Side-chain swaps in a minibinder against a PilZ domain-containing protein

The target was a PilZ domain-containing protein from an unclassified Polynucleobacter.

Target sequence: MVKSNPLRKSPTPRDRSPRVKATFPVHAKGGAKGMTQDISATGMFLELDANHKPGSIISFWVELDTPGAKMKLVCEAEVVRVEQADGKIKLGTKIINQELQAITE

Starting binder sequence: SEEERRELIKELNRLAWEELLEFYAKTDNEEKRKKFLKGFVEVYREYTEEGKAKSEDDLEEFLREIEEIMDEVLNQ

Computed backbone of the complex, before any changes:
Amino acid sequence: MVKSNPLRKSPTPRDRSPRVKATFPVHAKGGAKGMTQDISATGMFLELDANHKPGSIISFWVELDTPGAKMKLVCEAEVVRVEQADGKIKLGTKIINQELQAITE
Amino acid sequence: SEEERRELIKELNRLAWEELLEFYAKTDNEEKRKKFLKGFVEVYREYTEEGKAKSEDDLEEFLREIEEIMDEVLNQ
Repeated sequence: MVKSNPLRKSPTPRDRSPRVKATFPVHAKGGAKGMTQDISATGMFLELDANHKPGSIISFWVELDTPGAKMKLVCEAEVVRVEQADGKIKLGTKIINQELQAITE
Repeated sequence: SEEERRELIKELNRLAWEELLEFYAKTDNEEKRKKFLKGFVEVYREYTEEGKAKSEDDLEEFLREIEEIMDEVLNQ
């Protein structure tokens, strides 16, 4: 018997999706590789071995893999912050477009 | 109509991504995340690849199915 709150409606307003710590492989257009550090529906903080400047647009996809289930998130994002530490480049990004895709093996 | 179908799929994809992030926010347990993702992908394919998403009512059903998977996984 289904309980009471049937109304998980499309949320709206200034709804902030959670920001989660998750490390997924990142593959950028042009061949650069990296990993996410944290993710939300509107942004990602990622480590990538390529130079970018704030304001530039990057295209990449994120691997969401487990045995038997594989998806990718295809993204375009604006770089809003660049950090360098330990010889690594980290990018704060604002997601412009994203498309979740299931991958057939 | 073709425009309505395109908008429906865009909404489905937004909802799907948000649900996946919601589950990841509820637990950092890797085995639970993998188990959820497996069930999630199966349902996602039904609604996208197999064409089950035909109206907004179907998107509500999609969300219910995903949330049932969340509950099952978190209670294990």

Every structure and every effect on binding described here came from computation, and none was measured in an experiment.

The first candidate made the swap W17→M in helix 1 of the starting binder, and it was a poorer predicted binder. Tryptophan had rested against target I39, L73 and Q98 and formed a hydrogen bond with Q98. Methionine still reached L73 and Q98 but lost I39 and the bond, probably because it lacks both the broad ring and its NH donor. The starting binder remained the template, meaning the best design so far, from which each candidate was made.

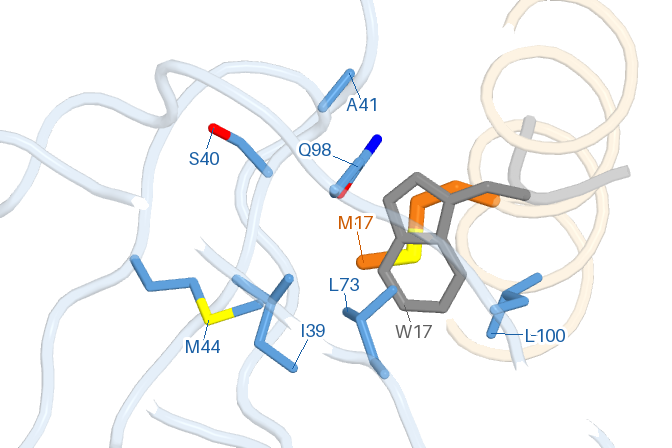
W17→M near target I39, L73 and Q98, with the old side chain gray, the new one orange and target residues blue. Each close-up shows one of several predicted models, with close polar atoms joined by dashes; the text follows the consensus of the predictions, so the two can differ.

In helix 2, Y44→W was predicted to be tolerated. Tryptophan kept the tyrosine's contacts with target M71, L100 and A102 and added Q101, but gave up a hydrogen bond to the L100 backbone. Gain and loss may have cancelled, and the template kept its tyrosine.

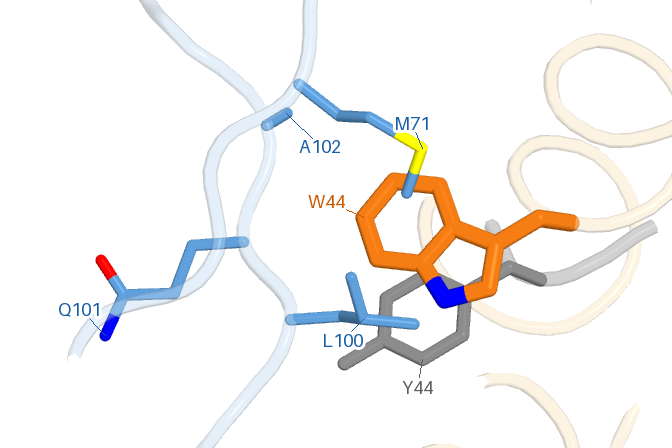
Y44→W beside target M71, L100, Q101 and A102.

The swap E67→D in helix 3 left computed binding about level. Glutamate had no lasting contact with the target, and the shorter aspartate only grazed target K3. The swap was not kept.

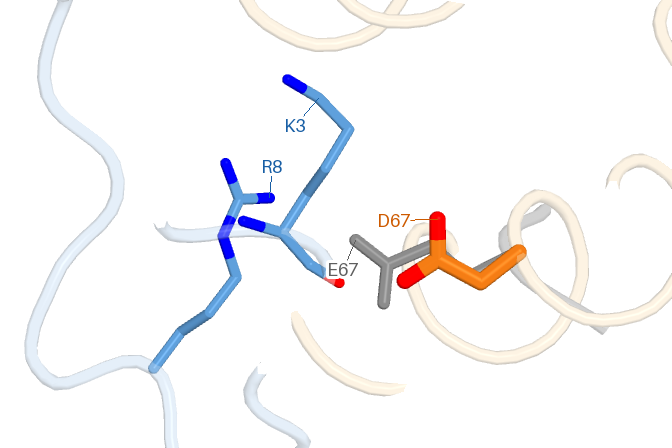
E67→D with target K3 and R8.

The next candidate combined E18→Q, E49→Q, E60→D and E67→S, and predicted binding was essentially unchanged. Binder Q49 formed a hydrogen bond to the backbone of target A102, and binder D60 formed one to target N5. Binder D60 and E56 also made salt bridges with target R8, while binder Y24 lost target V20. Such polar contacts may bring little when they replace good interactions with water. The template stayed as it was.

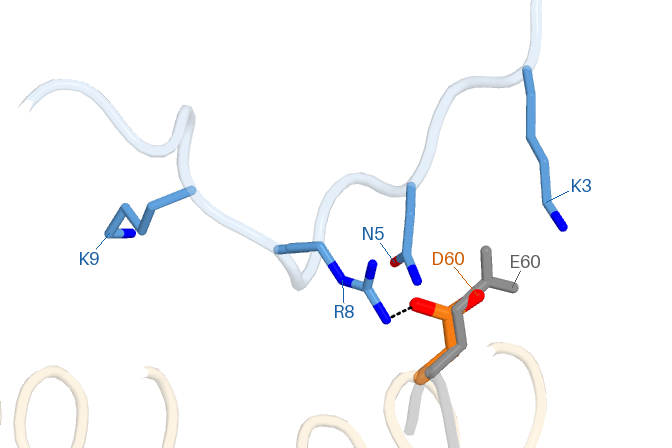
E60→D near target N5, R8 and K9.

Together, N13→H, R33→K, F40→H and E67→R were predicted to destabilize the complex. Binder F40 had lain against target M71 and L100, which the more polar histidine hardly reached. Binder R67 bonded to the backbone of target T12 but brought its positive charge close to target R14. Either change could have outweighed the gains, which included binder H13 settling against target E99 and L100 and bonding to the L100 backbone.

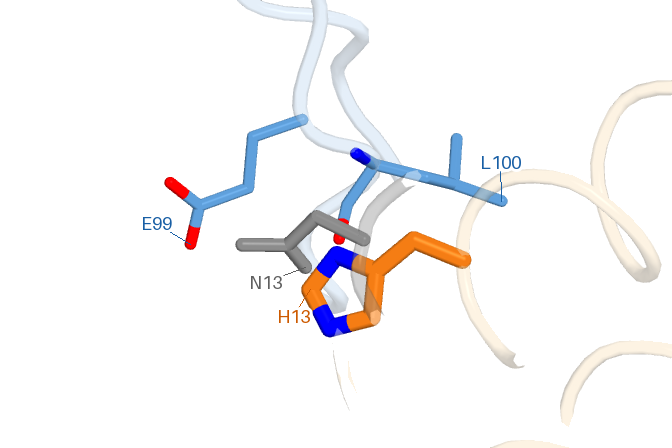
N13→H beside target E99 and L100.

With W17→D, L37→V, F40→I and E67→K, computed binding went down sharply. The candidate could not be placed reliably on the target, so its contacts were unknown. The old residues at binder positions 17, 37 and 40 had covered hydrophobic target residues including I39, L73, L64, M71 and L100. Shrinking them all and bringing a charge to that surface was a likely cause, although no single swap could be blamed.

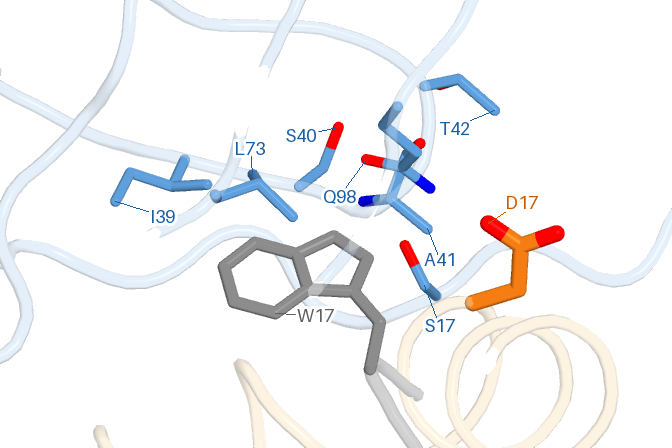
W17→D, laid onto the earlier design's pose, near target I39, L73 and Q98.

L63→W in helix 3 made no appreciable difference to predicted binding. Neither leucine nor tryptophan held a steady contact with the target, so the added hydrophobic surface apparently went unused. Leucine stayed.

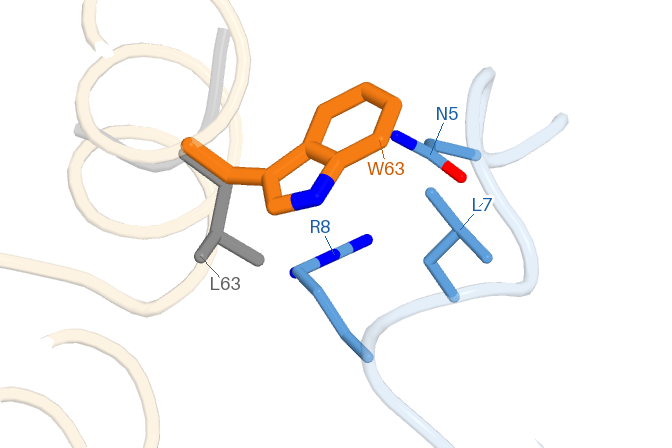
L63→W with target N5, L7 and R8.

Predicted binding was weaker after Y24→A in helix 1. The tyrosine had touched target V20 and F24, whereas alanine reached only V20. A new contact between binder L20 and target L100 did not make up the difference, which suggested that the meeting of the two aromatic rings was valuable.

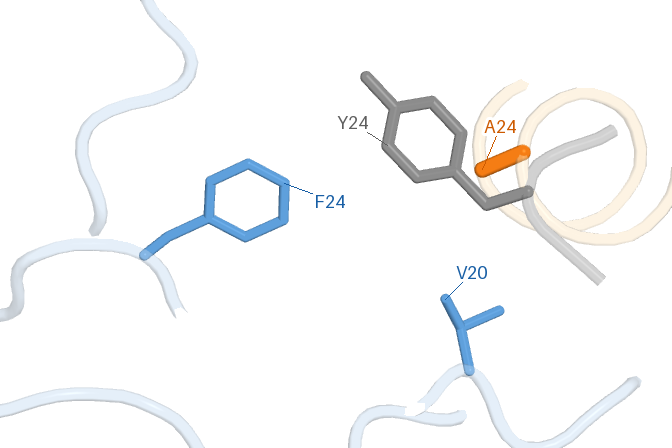
Y24→A beside target V20 and F24.

A candidate carrying R33→Q, F40→I, E49→L and E60→Y was a poorer predicted binder. Binder Y60 gained contact with target loop residues L7 and P11, but isoleucine at binder position 40 no longer engaged target M71 and L100. Faint contacts from binder positions 33 and 49 also vanished. Loss of the phenyl ring was again a plausible cause, though the accompanying swaps left this uncertain.

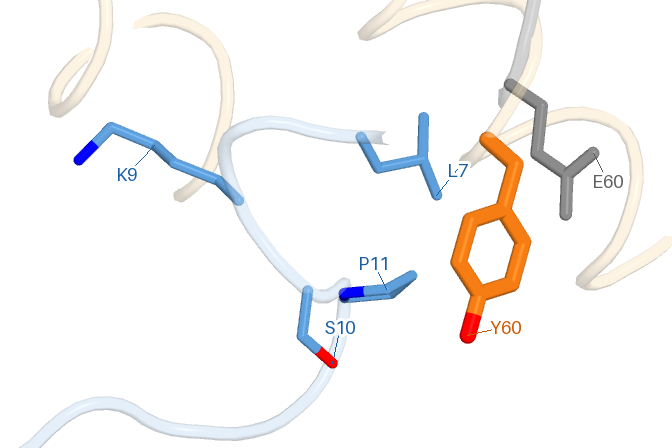
E60→Y near target L7, K9, S10 and P11.

On its own, F40→Y was predicted to be tolerated. Tyrosine stayed against target M71 while losing L100. A six-membered aromatic ring that still met the methionine therefore seemed sufficient, but it offered no advantage, and the template kept phenylalanine.

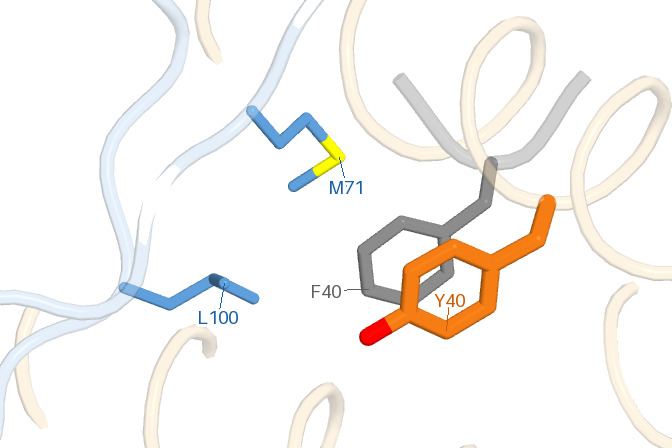
F40→Y beside target M71 and L100.

The swap L21→V in helix 1 was predicted to stabilize the complex. Valine kept the leucine's contacts with target I39 and S40 and released A41. One helical turn away, binder W17 gained target M44 and a hydrogen bond to the backbone of target S40, while giving up its hold on target Q98. The smaller neighbor may have let the tryptophan seat itself better. This candidate became the template.

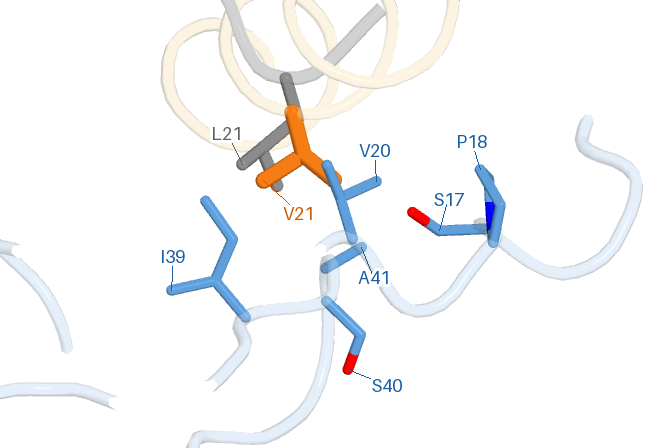
L21→V near target I39, S40 and A41.

Against that template, E19→Y, K34→R, V41→A and R45→E left computed binding about the same. Binder Y19 met target P11, and binder R34 stayed on target P67 while making a backbone hydrogen bond with T66. Meanwhile, the alanine lost target A69, the new glutamate lost target A102, and binder Y44 came away from target M71. The changes may have offset one another, and none was kept.

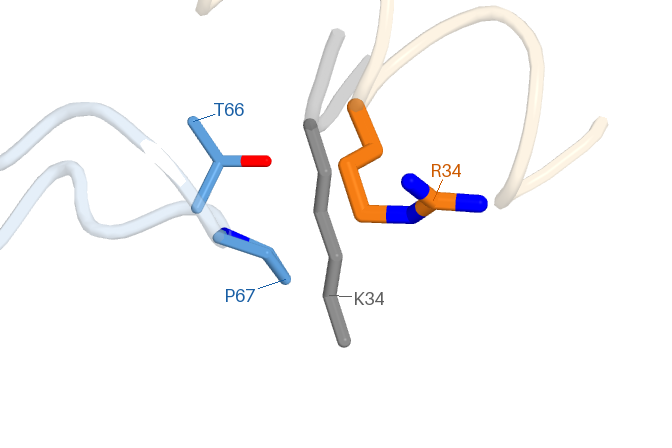
K34→R beside target T66 and P67.

The combination of L15→I, L37→K, Y44→N and E49→D was predicted to be neutral. Lysine kept the leucine's contact with target T66, as its long carbon chain allows, and added a hydrogen bond to the backbone of target D65. Asparagine at binder position 44 merely brushed target L100, losing M71 and the backbone bond. Either the tyrosine was dispensable or other gains covered for it. The template was unchanged.

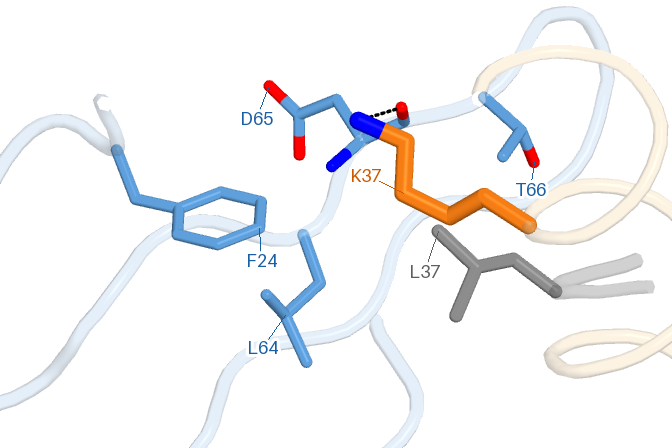
L37→K near target L64, D65 and T66.

Computed binding went down with W17→F. Phenylalanine remained well surrounded, keeping target A41, M44 and L73 and adding I95 and Q98. However, it lost target I39 and the hydrogen bond to the S40 backbone, which a phenyl ring cannot donate. As with methionine, hydrophobic character alone seemed a poor substitute for the shape and donor of tryptophan.

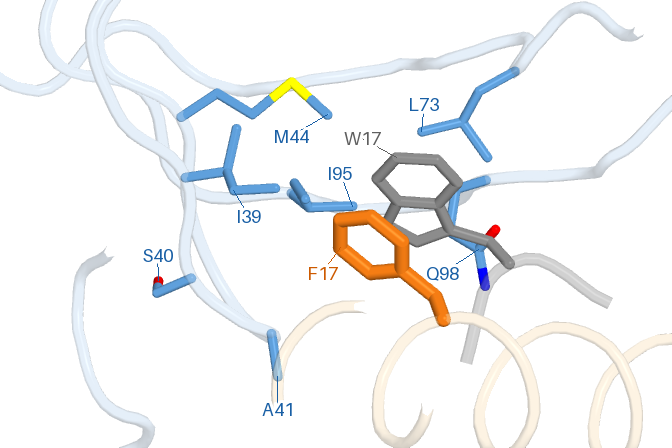
W17→F among target I39, S40, M44, L73, I95 and Q98.

N13→S in helix 1 gave a better predicted binder. Asparagine had leaned on target E99 and bonded to the backbone of L100. Serine gave up E99, preserved the backbone bond and added a hydrogen bond to target Q98. Binder W17 also gained target L64, and binder R45 bonded to the backbone of target I103. A compact hydroxyl probably fitted better than an amide against this target strand. The template now carried S13 along with V21.

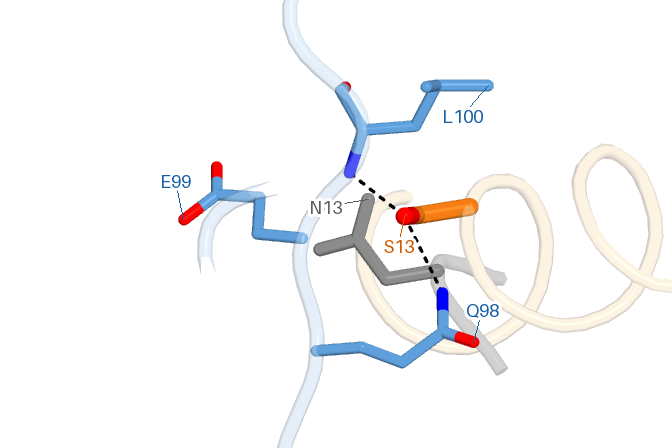
N13→S beside target Q98, E99 and L100.

The charge reversal E7→R had little effect on predicted binding. Neither side chain engaged the target consistently. A salt bridge appeared elsewhere, between binder E22 and target K9, without evident benefit, and the swap was dropped.

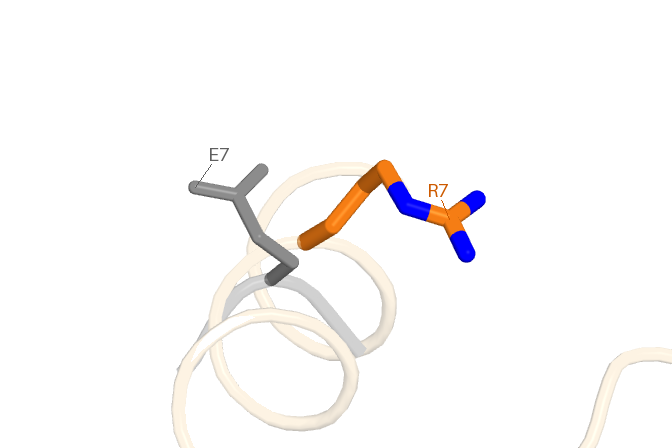
E7→R, with no target residue close enough to be drawn.

W17→G was predicted to be severely damaging. Tryptophan had contacted target I39, A41, M44, L64, L73 and Q98 and bonded to the S40 backbone, whereas glycine only skimmed Q98. The binder shifted, and its E18, Y24 and A25 lost target A41, A22 and P18, respectively. The tryptophan thus appeared to anchor much of helix 1, although glycine's tendency to loosen helices may also have contributed.

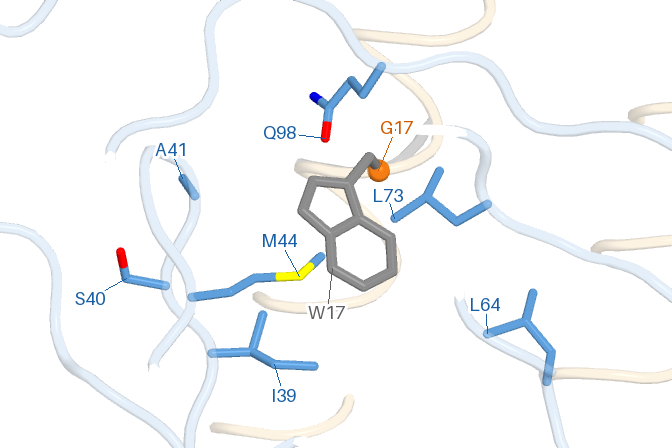
W17→G among target I39, S40, A41, M44, L64, L73 and Q98.

With E22→D, E31→R, K38→R and V41→W, computed binding went up. Tryptophan kept the valine's contacts with target A69 and M71 and extended to Q101 and A102. Binder R38 lay against target P67 and G68, in a region that lysine had scarcely touched. Binder D22 lost target P18, binder R31 made no lasting contact, and binder Y44 and R45 lost their hydrogen bonds to the target backbone. Broader packing from positions 38 and 41 was a likely explanation, but neither swap was tested alone. All four entered the template.

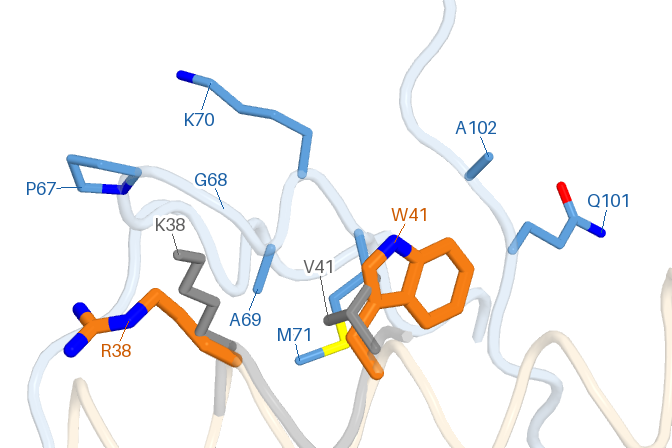
V41→W and K38→R near target P67, G68, A69, M71, Q101 and A102.

That candidate was the best overall. Carrying N13→S, L21→V, E22→D, E31→R, K38→R and V41→W, it was a far better predicted binder than the starting design, and its interface was modelled with confidence.

Final binder sequence: SEEERRELIKELSRLAWEELVDFYAKTDNERKRKKFLRGFWEVYREYTEEGKAKSEDDLEEFLREIEEIMDEVLNQ

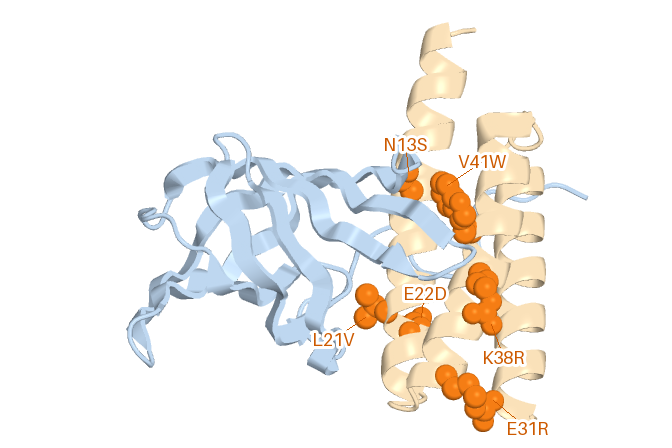
The final complex, with the target pale blue, the binder pale orange and side chains that differ from the start as orange spheres.

Above all, the predictions favored tryptophan at binder position 17, covering target I39, A41, M44, L64 and L73 and bonding to the S40 backbone. Its neighbors in helix 1 did better when compact, with serine at 13 and valine at 21. Position 24 favored an aromatic ring over alanine, opposite target F24.

In helix 2, the predictions favored phenylalanine or tyrosine at position 40, against target M71. Tryptophan at 41, reaching from target A69 and M71 to Q101 and A102, and arginine at 38, on the target's P67–G68 loop, were favored as part of a group. Binder positions 37 and 44 touched the target but accepted other side chains.

The changes to avoid, by these predictions, were replacing binder W17, trimming Y24 to alanine and, less certainly, putting histidine or isoleucine at 40. Swaps away from the interface and extra salt bridges at its edge brought no clear gain in computed binding. This target appeared mainly to reward well-fitted hydrophobic and aromatic side chains, supported by hydrogen bonds to its backbone.